How can a small helical protein hold a surface that mixes flexible loops, exposed aromatic rings and charges of both signs? It must cover the nonpolar patches without stranding a charge or a hydrogen-bonding group. That is the problem at this site on a catechol 2,3-dioxygenase-like enzyme of the lactoylglutathione lyase family, from Pseudomonadota.

The target sequence: MKSPISDLGTVCQLAYCPRDFDAAIRFWTETMGVGPFFRRGPLHFPGMLYRGEPTDVSFSVAIAYWGHIQIELTQAHNDAPSIYRDWHEQGLDGLNHVCIVVEDIHAARALCVERGHSIEQELYYEGGGAIYVDAGGGPGTLTEMVQLSPEQKERFASYQATARNWDGSQPVRDL

The starting 64-residue minibinder: DANELARKYARHLKRRYEEGAASKEEAIEDFAEFLKEMKKYAEAQGEPPLDEDEHMERFLRMLE

Predicted complex (target, then binder):
Amino acid sequence: MKSPISDLGTVCQLAYCPRDFDAAIRFWTETMGVGPFFRRGPLHFPGMLYRGEPTDVSFSVAIAYWGHIQIELTQAHNDAPSIYRDWHEQGLDGLNHVCIVVEDIHAARALCVERGHSIEQELYYEGGGAIYVDAGGGPGTLTEMVQLSPEQKERFASYQATARNWDGSQPVRDL
Amino acid sequence: DANELARKYARHLKRRYEEGAASKEEAIEDFAEFLKEMKKYAEAQGEPPLDEDEHMERFLRMLE
Repeated sequence: MKSPISDLGTVCQLAYCPRDFDAAIRFWTETMGVGPFFRRGPLHFPGMLYRGEPTDVSFSVAIAYWGHIQIELTQAHNDAPSIYRDWHEQGLDGLNHVCIVVEDIHAARALCVERGHSIEQELYYEGGGAIYVDAGGGPGTLTEMVQLSPEQKERFASYQATARNWDGSQPVRDL
Repeated sequence: DANELARKYARHLKRRYEEGAASKEEAIEDFAEFLKEMKKYAEAQGEPPLDEDEHMERFLRMLE
């Protein structure tokens, strides 16, 4: 067997697209004790492609750390094409995708295409990028591969450090 | 195909500029960054090389 996706890295993120963003925040912070959530948005990422077409998708993300696992919540703000719109149009809830960190996003993309996997969404920027890959496993198996920029690495390390000593206060921190 | 993606993105940025969603300067900067990444994309995917200057010159004419 040629190298499967699992050879590229281990899961470091569980990502959700909740229908009720605020309720999801309360579940994770109050019921699960996971927090604080660092919220960014509304965001627009120049160069975002959905199935090979540019998109003006606008969304907010909230990120918290459960130990070494990042919990990501996404709230779409418009109806532009995206994996987030697909999720909601299908009436789905729960886990939207998982994420692994890769060293070279373009090499990861080439491997996925060679394996016949579908690239559903992708974004490239200085120092990094992300692709969202449908390898055919059904809802909840969409796999994001991300090459983190130095800024992203520092920011995520800061979020994770804050979570270690979190006392439950200020469960959402707007950036 | 990186060259086709660059052409699609140029049209997208022109539309954003015409609709007032981005300034001319923002559109140019966004395109330059996209082209830099599409050059790497073409190399990694084994596609025909992408000429950044050629694409940018065409884009600048589209904005006039």

Every structure here is a model, and every binding effect is predicted from such models rather than measured.

The binder's first helix follows a target loop running from H44 to D56. Its second reaches that loop too, along with the target helix bearing H106, R109 and A110 and the stretch from E122 to E126. Each variant carries mutations in the binder and is compared with the template, the best design so far.

Does E33Q/Y41R help or hurt? It is predicted to help. Binder position 33, in the second helix, trades a hydrogen bond to the target's E126 backbone for contact with Y125 and E126. Farther along, Y41 rests against target H106, R109 and Y124, whereas R41 forms a salt bridge with E122. That pairing may offset the like charge of nearby R109, though neither mutation is isolated. Both enter the template.

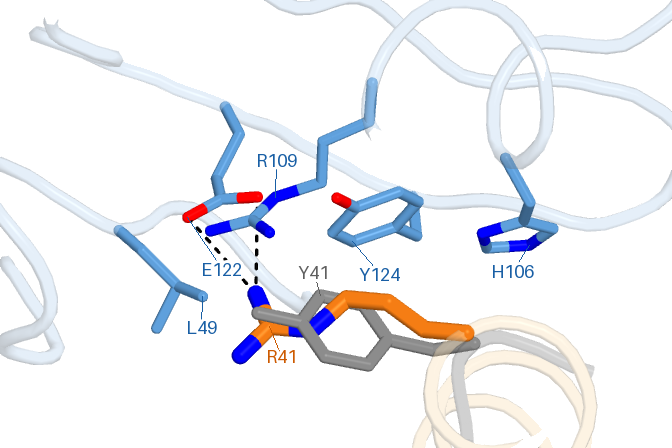
Y41R near target R109 and E122, with the old side chain gray, the new one orange and target residues blue. These views use one predicted model apiece and draw its polar contacts as dashes; the text goes by what most predictions agree on, which may be fewer bonds.

Is Y9K/E37Q affinity-enhancing, affinity-reducing or neutral? Affinity-reducing, by prediction. In the first helix, lysine keeps the tyrosine's contact with target P54 but leaves G47, hydrogen-bonding to the P46 backbone instead. Q37 still bonds to target H106, although the backbone hydrogen bond there disappears. Binder Q33 and F34 also lose contacts, so the cost may be spread out.

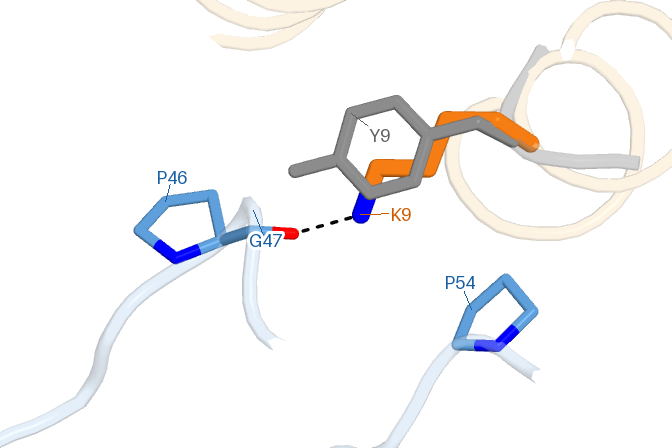
Y9K beside target P46, G47 and P54.

Would you call R16K/Q45A a gain or a loss for binding? Seemingly a loss, in the model. K16 preserves the salt bridge to target D56 and hydrogen-bonds to H44 where arginine lay against it. A45 gives up glutamine's hydrogen bond to the target's A110 backbone. Binder Q33 slips off Y125 and E126, and no single cause stands out.

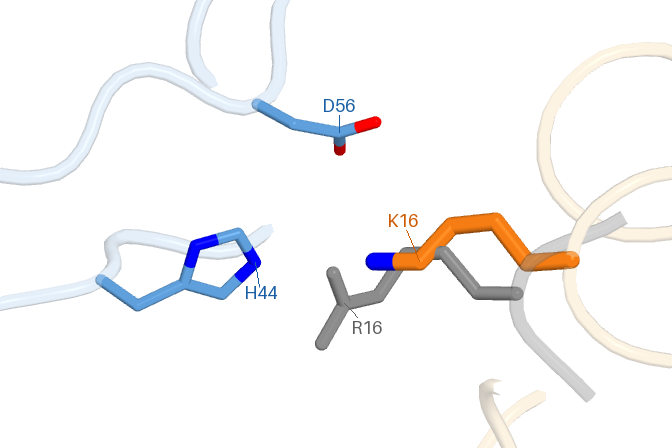
R16K with target H44 and D56.

Can L5R/R16N out-bind the template? No, it is predicted to fall far short, with no reliable bound arrangement. In the template, L5 covers target L49 and R16 pairs with D56. Putting a charge against a leucine while removing a salt bridge could plausibly unseat the first helix.

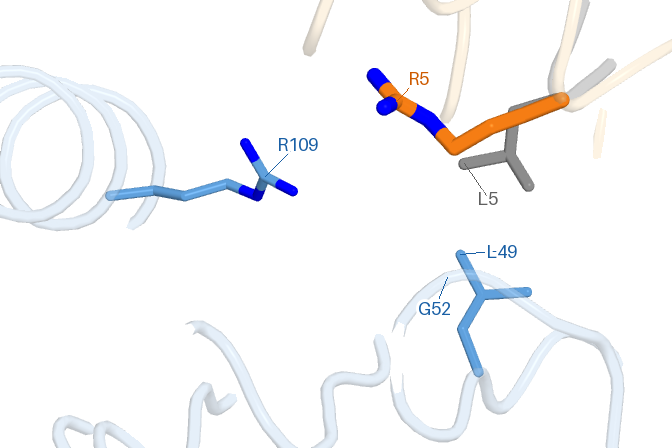
L5R with target L49, G52 and R109.

Would E37L/K40F be expected to raise or lower binding? Lower it, and greatly. The model cannot place this variant with confidence. The template's E37 and K40 both meet target H106, and nonpolar replacements might disrupt that polar setting, but there are no trustworthy new contacts to check.

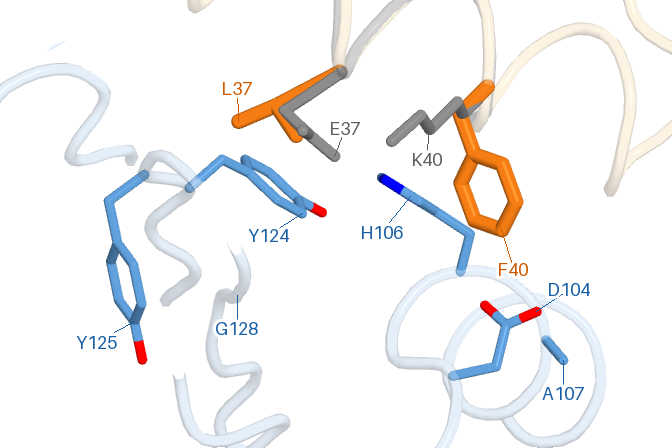
E37L/K40F overlaid on the template's pose, near target H106, Y124 and Y125.

With D30S/Q45L, does the binder become less sticky? Yes, much less, the prediction says, and its placement becomes uncertain. In the template's second helix, D30 touches target P46 and Q45 bonds to the A110 backbone. Leucine cannot make that side-chain bond, but either mutation could be responsible.

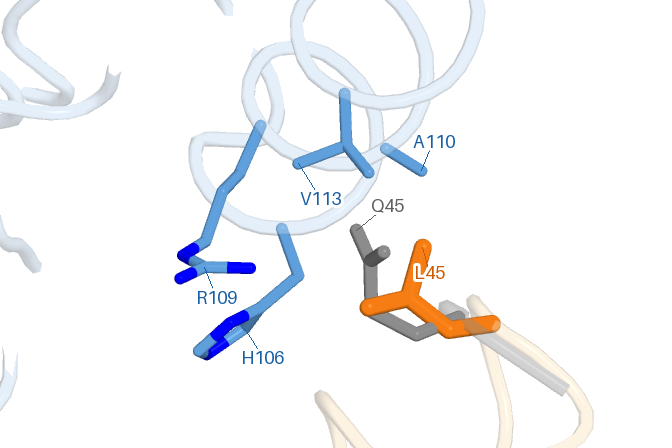
Q45L overlaid on the template's pose, near target R109 and A110.

Is R41L/Q45A a help or a hindrance? Neither, as modelled. L41 forfeits the salt bridge to target E122, but escapes the repulsion from R109 and nestles against H106, R109 and Y124. A45 only grazes A110. Nonpolar contact at position 41 appears able to stand in for charge pairing. The template stays.

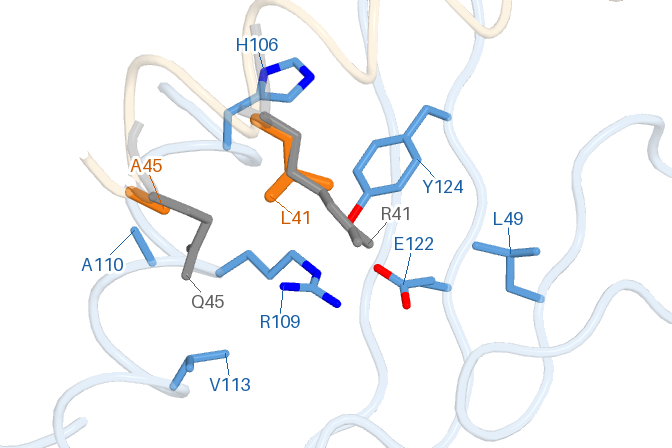
R41L/Q45A with target H106, R109, A110, E122 and Y124.

How would you classify Y9I/E37L for affinity? Neutral, by prediction. I9 keeps target P54 but loses the hydrogen bond to G47. L37 exchanges its bonds to H106 for contact with target Y124 and Y125, while binder K36 finds a salt bridge to E126. Leucine is thus tolerable at 37, which casts suspicion on K40F in the earlier pairing.

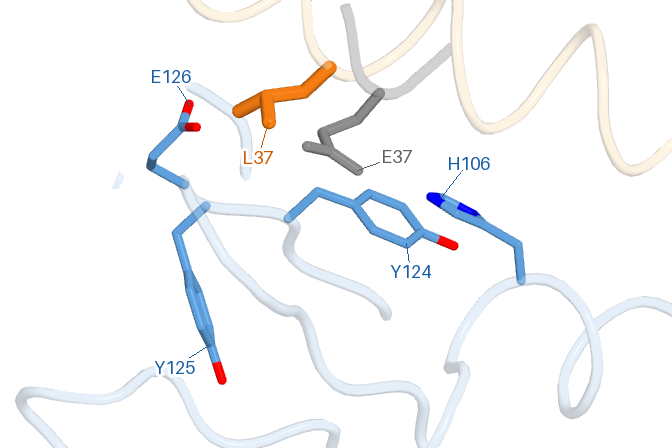
E37L among target H106, Y124, Y125 and E126.

Is Y9V/Q45A a gain or a loss? Seemingly a gain in computed binding. Both side chains shrink and surrender hydrogen bonds to the target backbone, at G47 and A110 respectively. V9 merely brushes L49 and P54, while binder K8 settles against P54. These contacts do not really explain the improvement. Both mutations are carried forward.

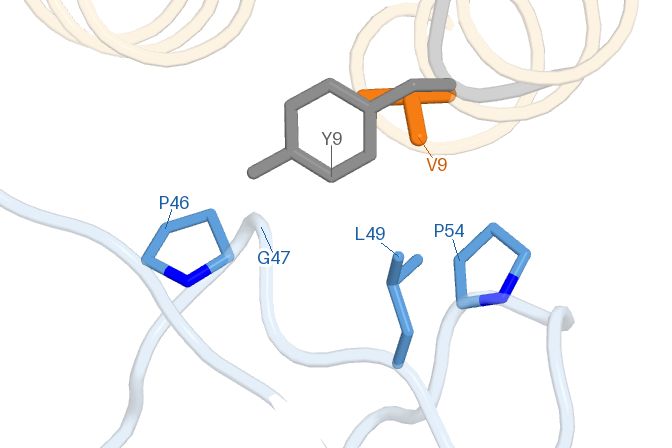
Y9V beside target P46, G47, L49 and P54.

Can R16T/R41W bind better than this new template? No, it falls far short in the prediction, and no dependable complex emerges. The template's arginines form salt bridges with target D56 and E122, and neither replacement can. Since leucine is tolerated at 41, losing the charge at 16 or adding tryptophan's bulk seems the likelier trouble.

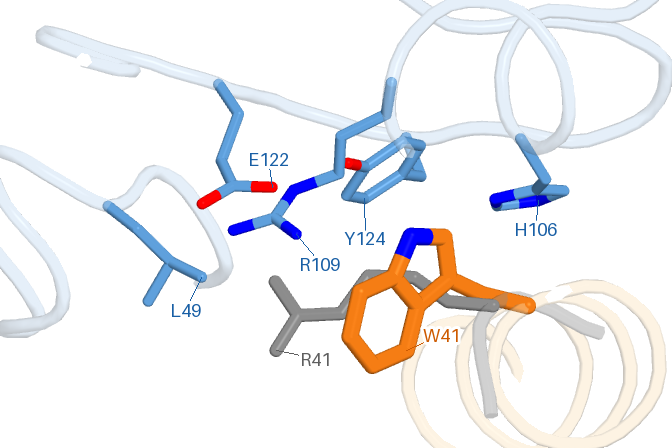
R41W overlaid on the template's pose, near target H106, R109, E122 and Y124.

Should we expect R16K/E37F to raise or lower binding? Neither; predicted binding hardly moves. K16 lets go of target H44 but retains the D56 salt bridge. F37 swaps a hydrogen bond to H106 for contact with both Y124 and Y125, a natural setting for an aromatic ring. The template is unchanged.

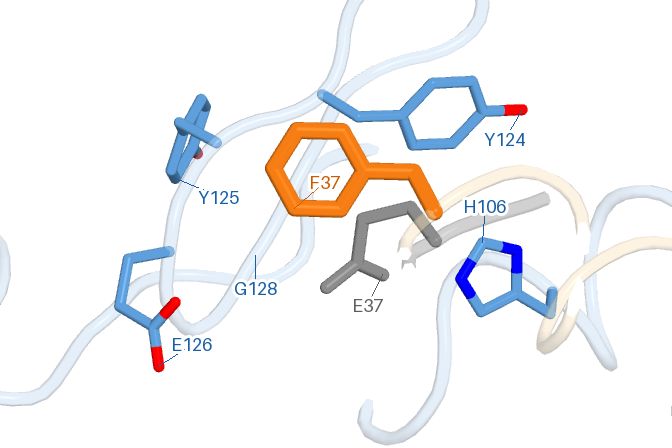
E37F near target H106, Y124 and Y125.

Does A21E/Q33E make the binder less sticky? No, it is modelled as about equally sticky. Position 21, in a binder loop, has no steady contact as alanine, and glutamate brings like charge near target D56. E33 regains its hydrogen bond to the E126 backbone. The tie hints that Y41R drove the earlier gain, though A21E clouds the comparison.

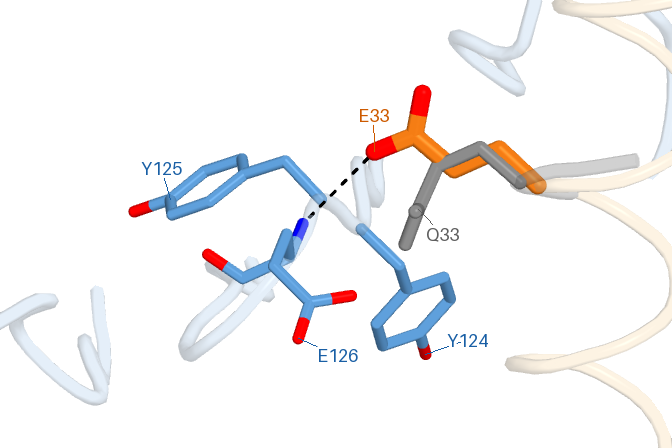
Q33E beside target Y124, Y125 and E126.

Does L5A/R58E help or hurt? It helps, according to the prediction. A5 retains only a faint touch on target L49, and binder F34 regains contact with G47. Position 58, in the third helix, has no lasting target contact before or after. A subtle reseating or the more negative overall charge might contribute, but the contacts leave the cause open. Both mutations join the template.

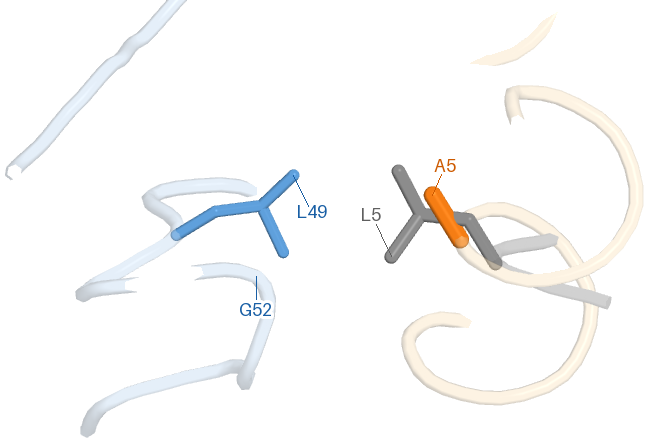
L5A near target L49 and G52.

Where does V9Y/E37F fall: enhancing, reducing or neutral? Its predicted affinity is about unchanged. Tyrosine restores the hydrogen bond to the target's G47 backbone and firmer contact with P54. F37 spreads over Y124, Y125 and E126 but abandons H106, and binder R16 loses H44. The exchanges appear to cancel.

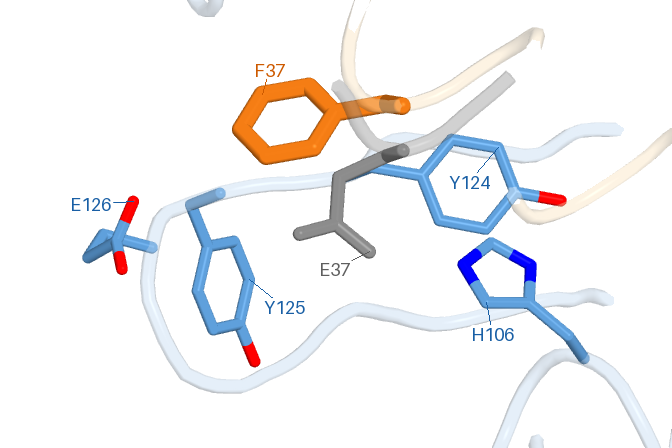
E37F with target H106, Y124, Y125 and E126.

In your view, is K8Q/H12N a gain or a loss? The model suggests a loss. Q8 still touches target P54 but cannot keep lysine's salt bridge to E53. The shorter N12 loses histidine's hydrogen bond to D56, and binder R16 loses its salt bridge there too. The first helix's hold on this acidic loop probably matters.

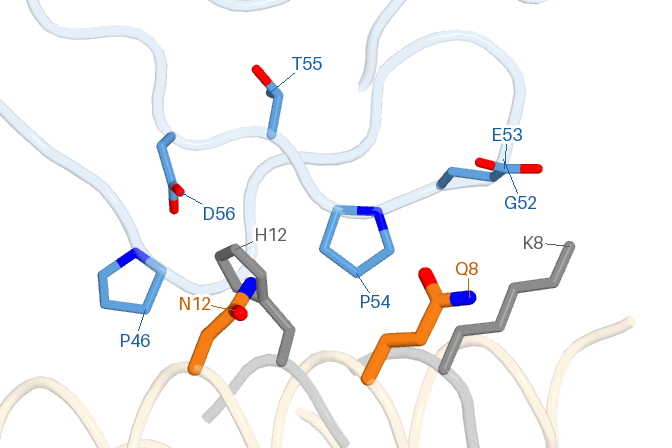
K8Q/H12N along target E53, P54, T55 and D56.

Can R16K/E37F out-bind the template now that it carries A5 and E58? No, the prediction is again a tie. K16 keeps target D56 while releasing H44, and F37 trades the H106 hydrogen bonds for broader contact across Y124, Y125 and E126.

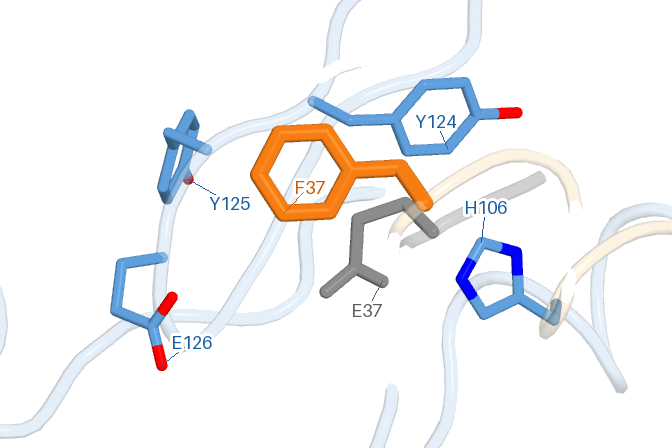
E37F alongside target Y124, Y125, E126 and H106.

Would F34M/A44L be expected to raise or lower binding? Lower it, most likely. M34 still reaches target L49 but loses the phenylalanine's contact with G47. L44 adds A107 to alanine's contact with H106, yet the pair fares worse. A flat ring may cover the glycine better, or leucine may crowd the target helix.

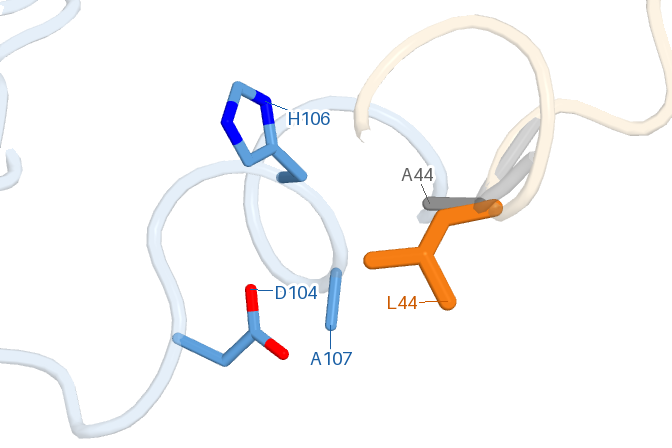
A44L near target D104, H106 and A107.

The best design is therefore L5A/Y9V/E33Q/Y41R/Q45A/R58E. It is predicted to bind far better than the start, with a confidently modelled interface.

Its sequence: DANEAARKVARHLKRRYEEGAASKEEAIEDFAQFLKEMKKRAEAAGEPPLDEDEHMEEFLRMLE

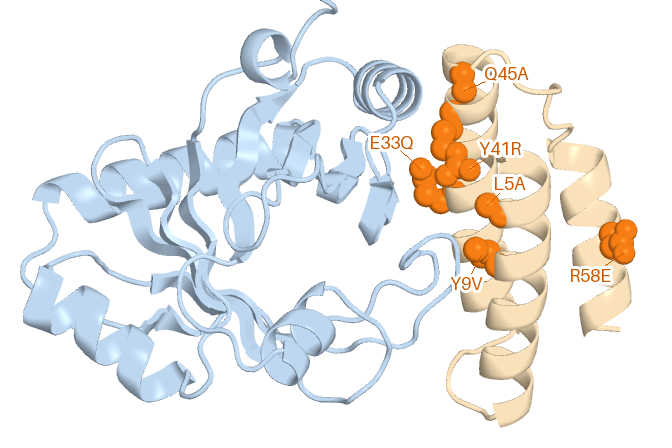
The final complex, with the target pale blue, the binder pale orange and side chains that differ from the start as orange spheres.

What, then, does this target want? Because mutations come in pairs, preferences at single positions remain inferences. On the first helix, the predictions favor K8 against target E53, H12 bonding to D56, and a positive side chain at 16 to pair with D56. On the second, they favor keeping F34 over target G47 and L49, M38 against Y124, K40 and a small A44 beside H106, and D30 at P46.

There is more freedom at binder position 37, which can hydrogen-bond to target H106 as glutamate or lie against the tyrosines as leucine or phenylalanine. Position 41 accepts arginine reaching E122 or a compact leucine. Small side chains suffice at 5, 9 and 45, so more contact is not automatically better.

The predictions argue against stripping the charges that face the acidic loop. They also counsel caution with arginine at 5, phenylalanine at 40, tryptophan at 41, leucine at 44 or 45 and serine at 30, each seen only in a losing pair.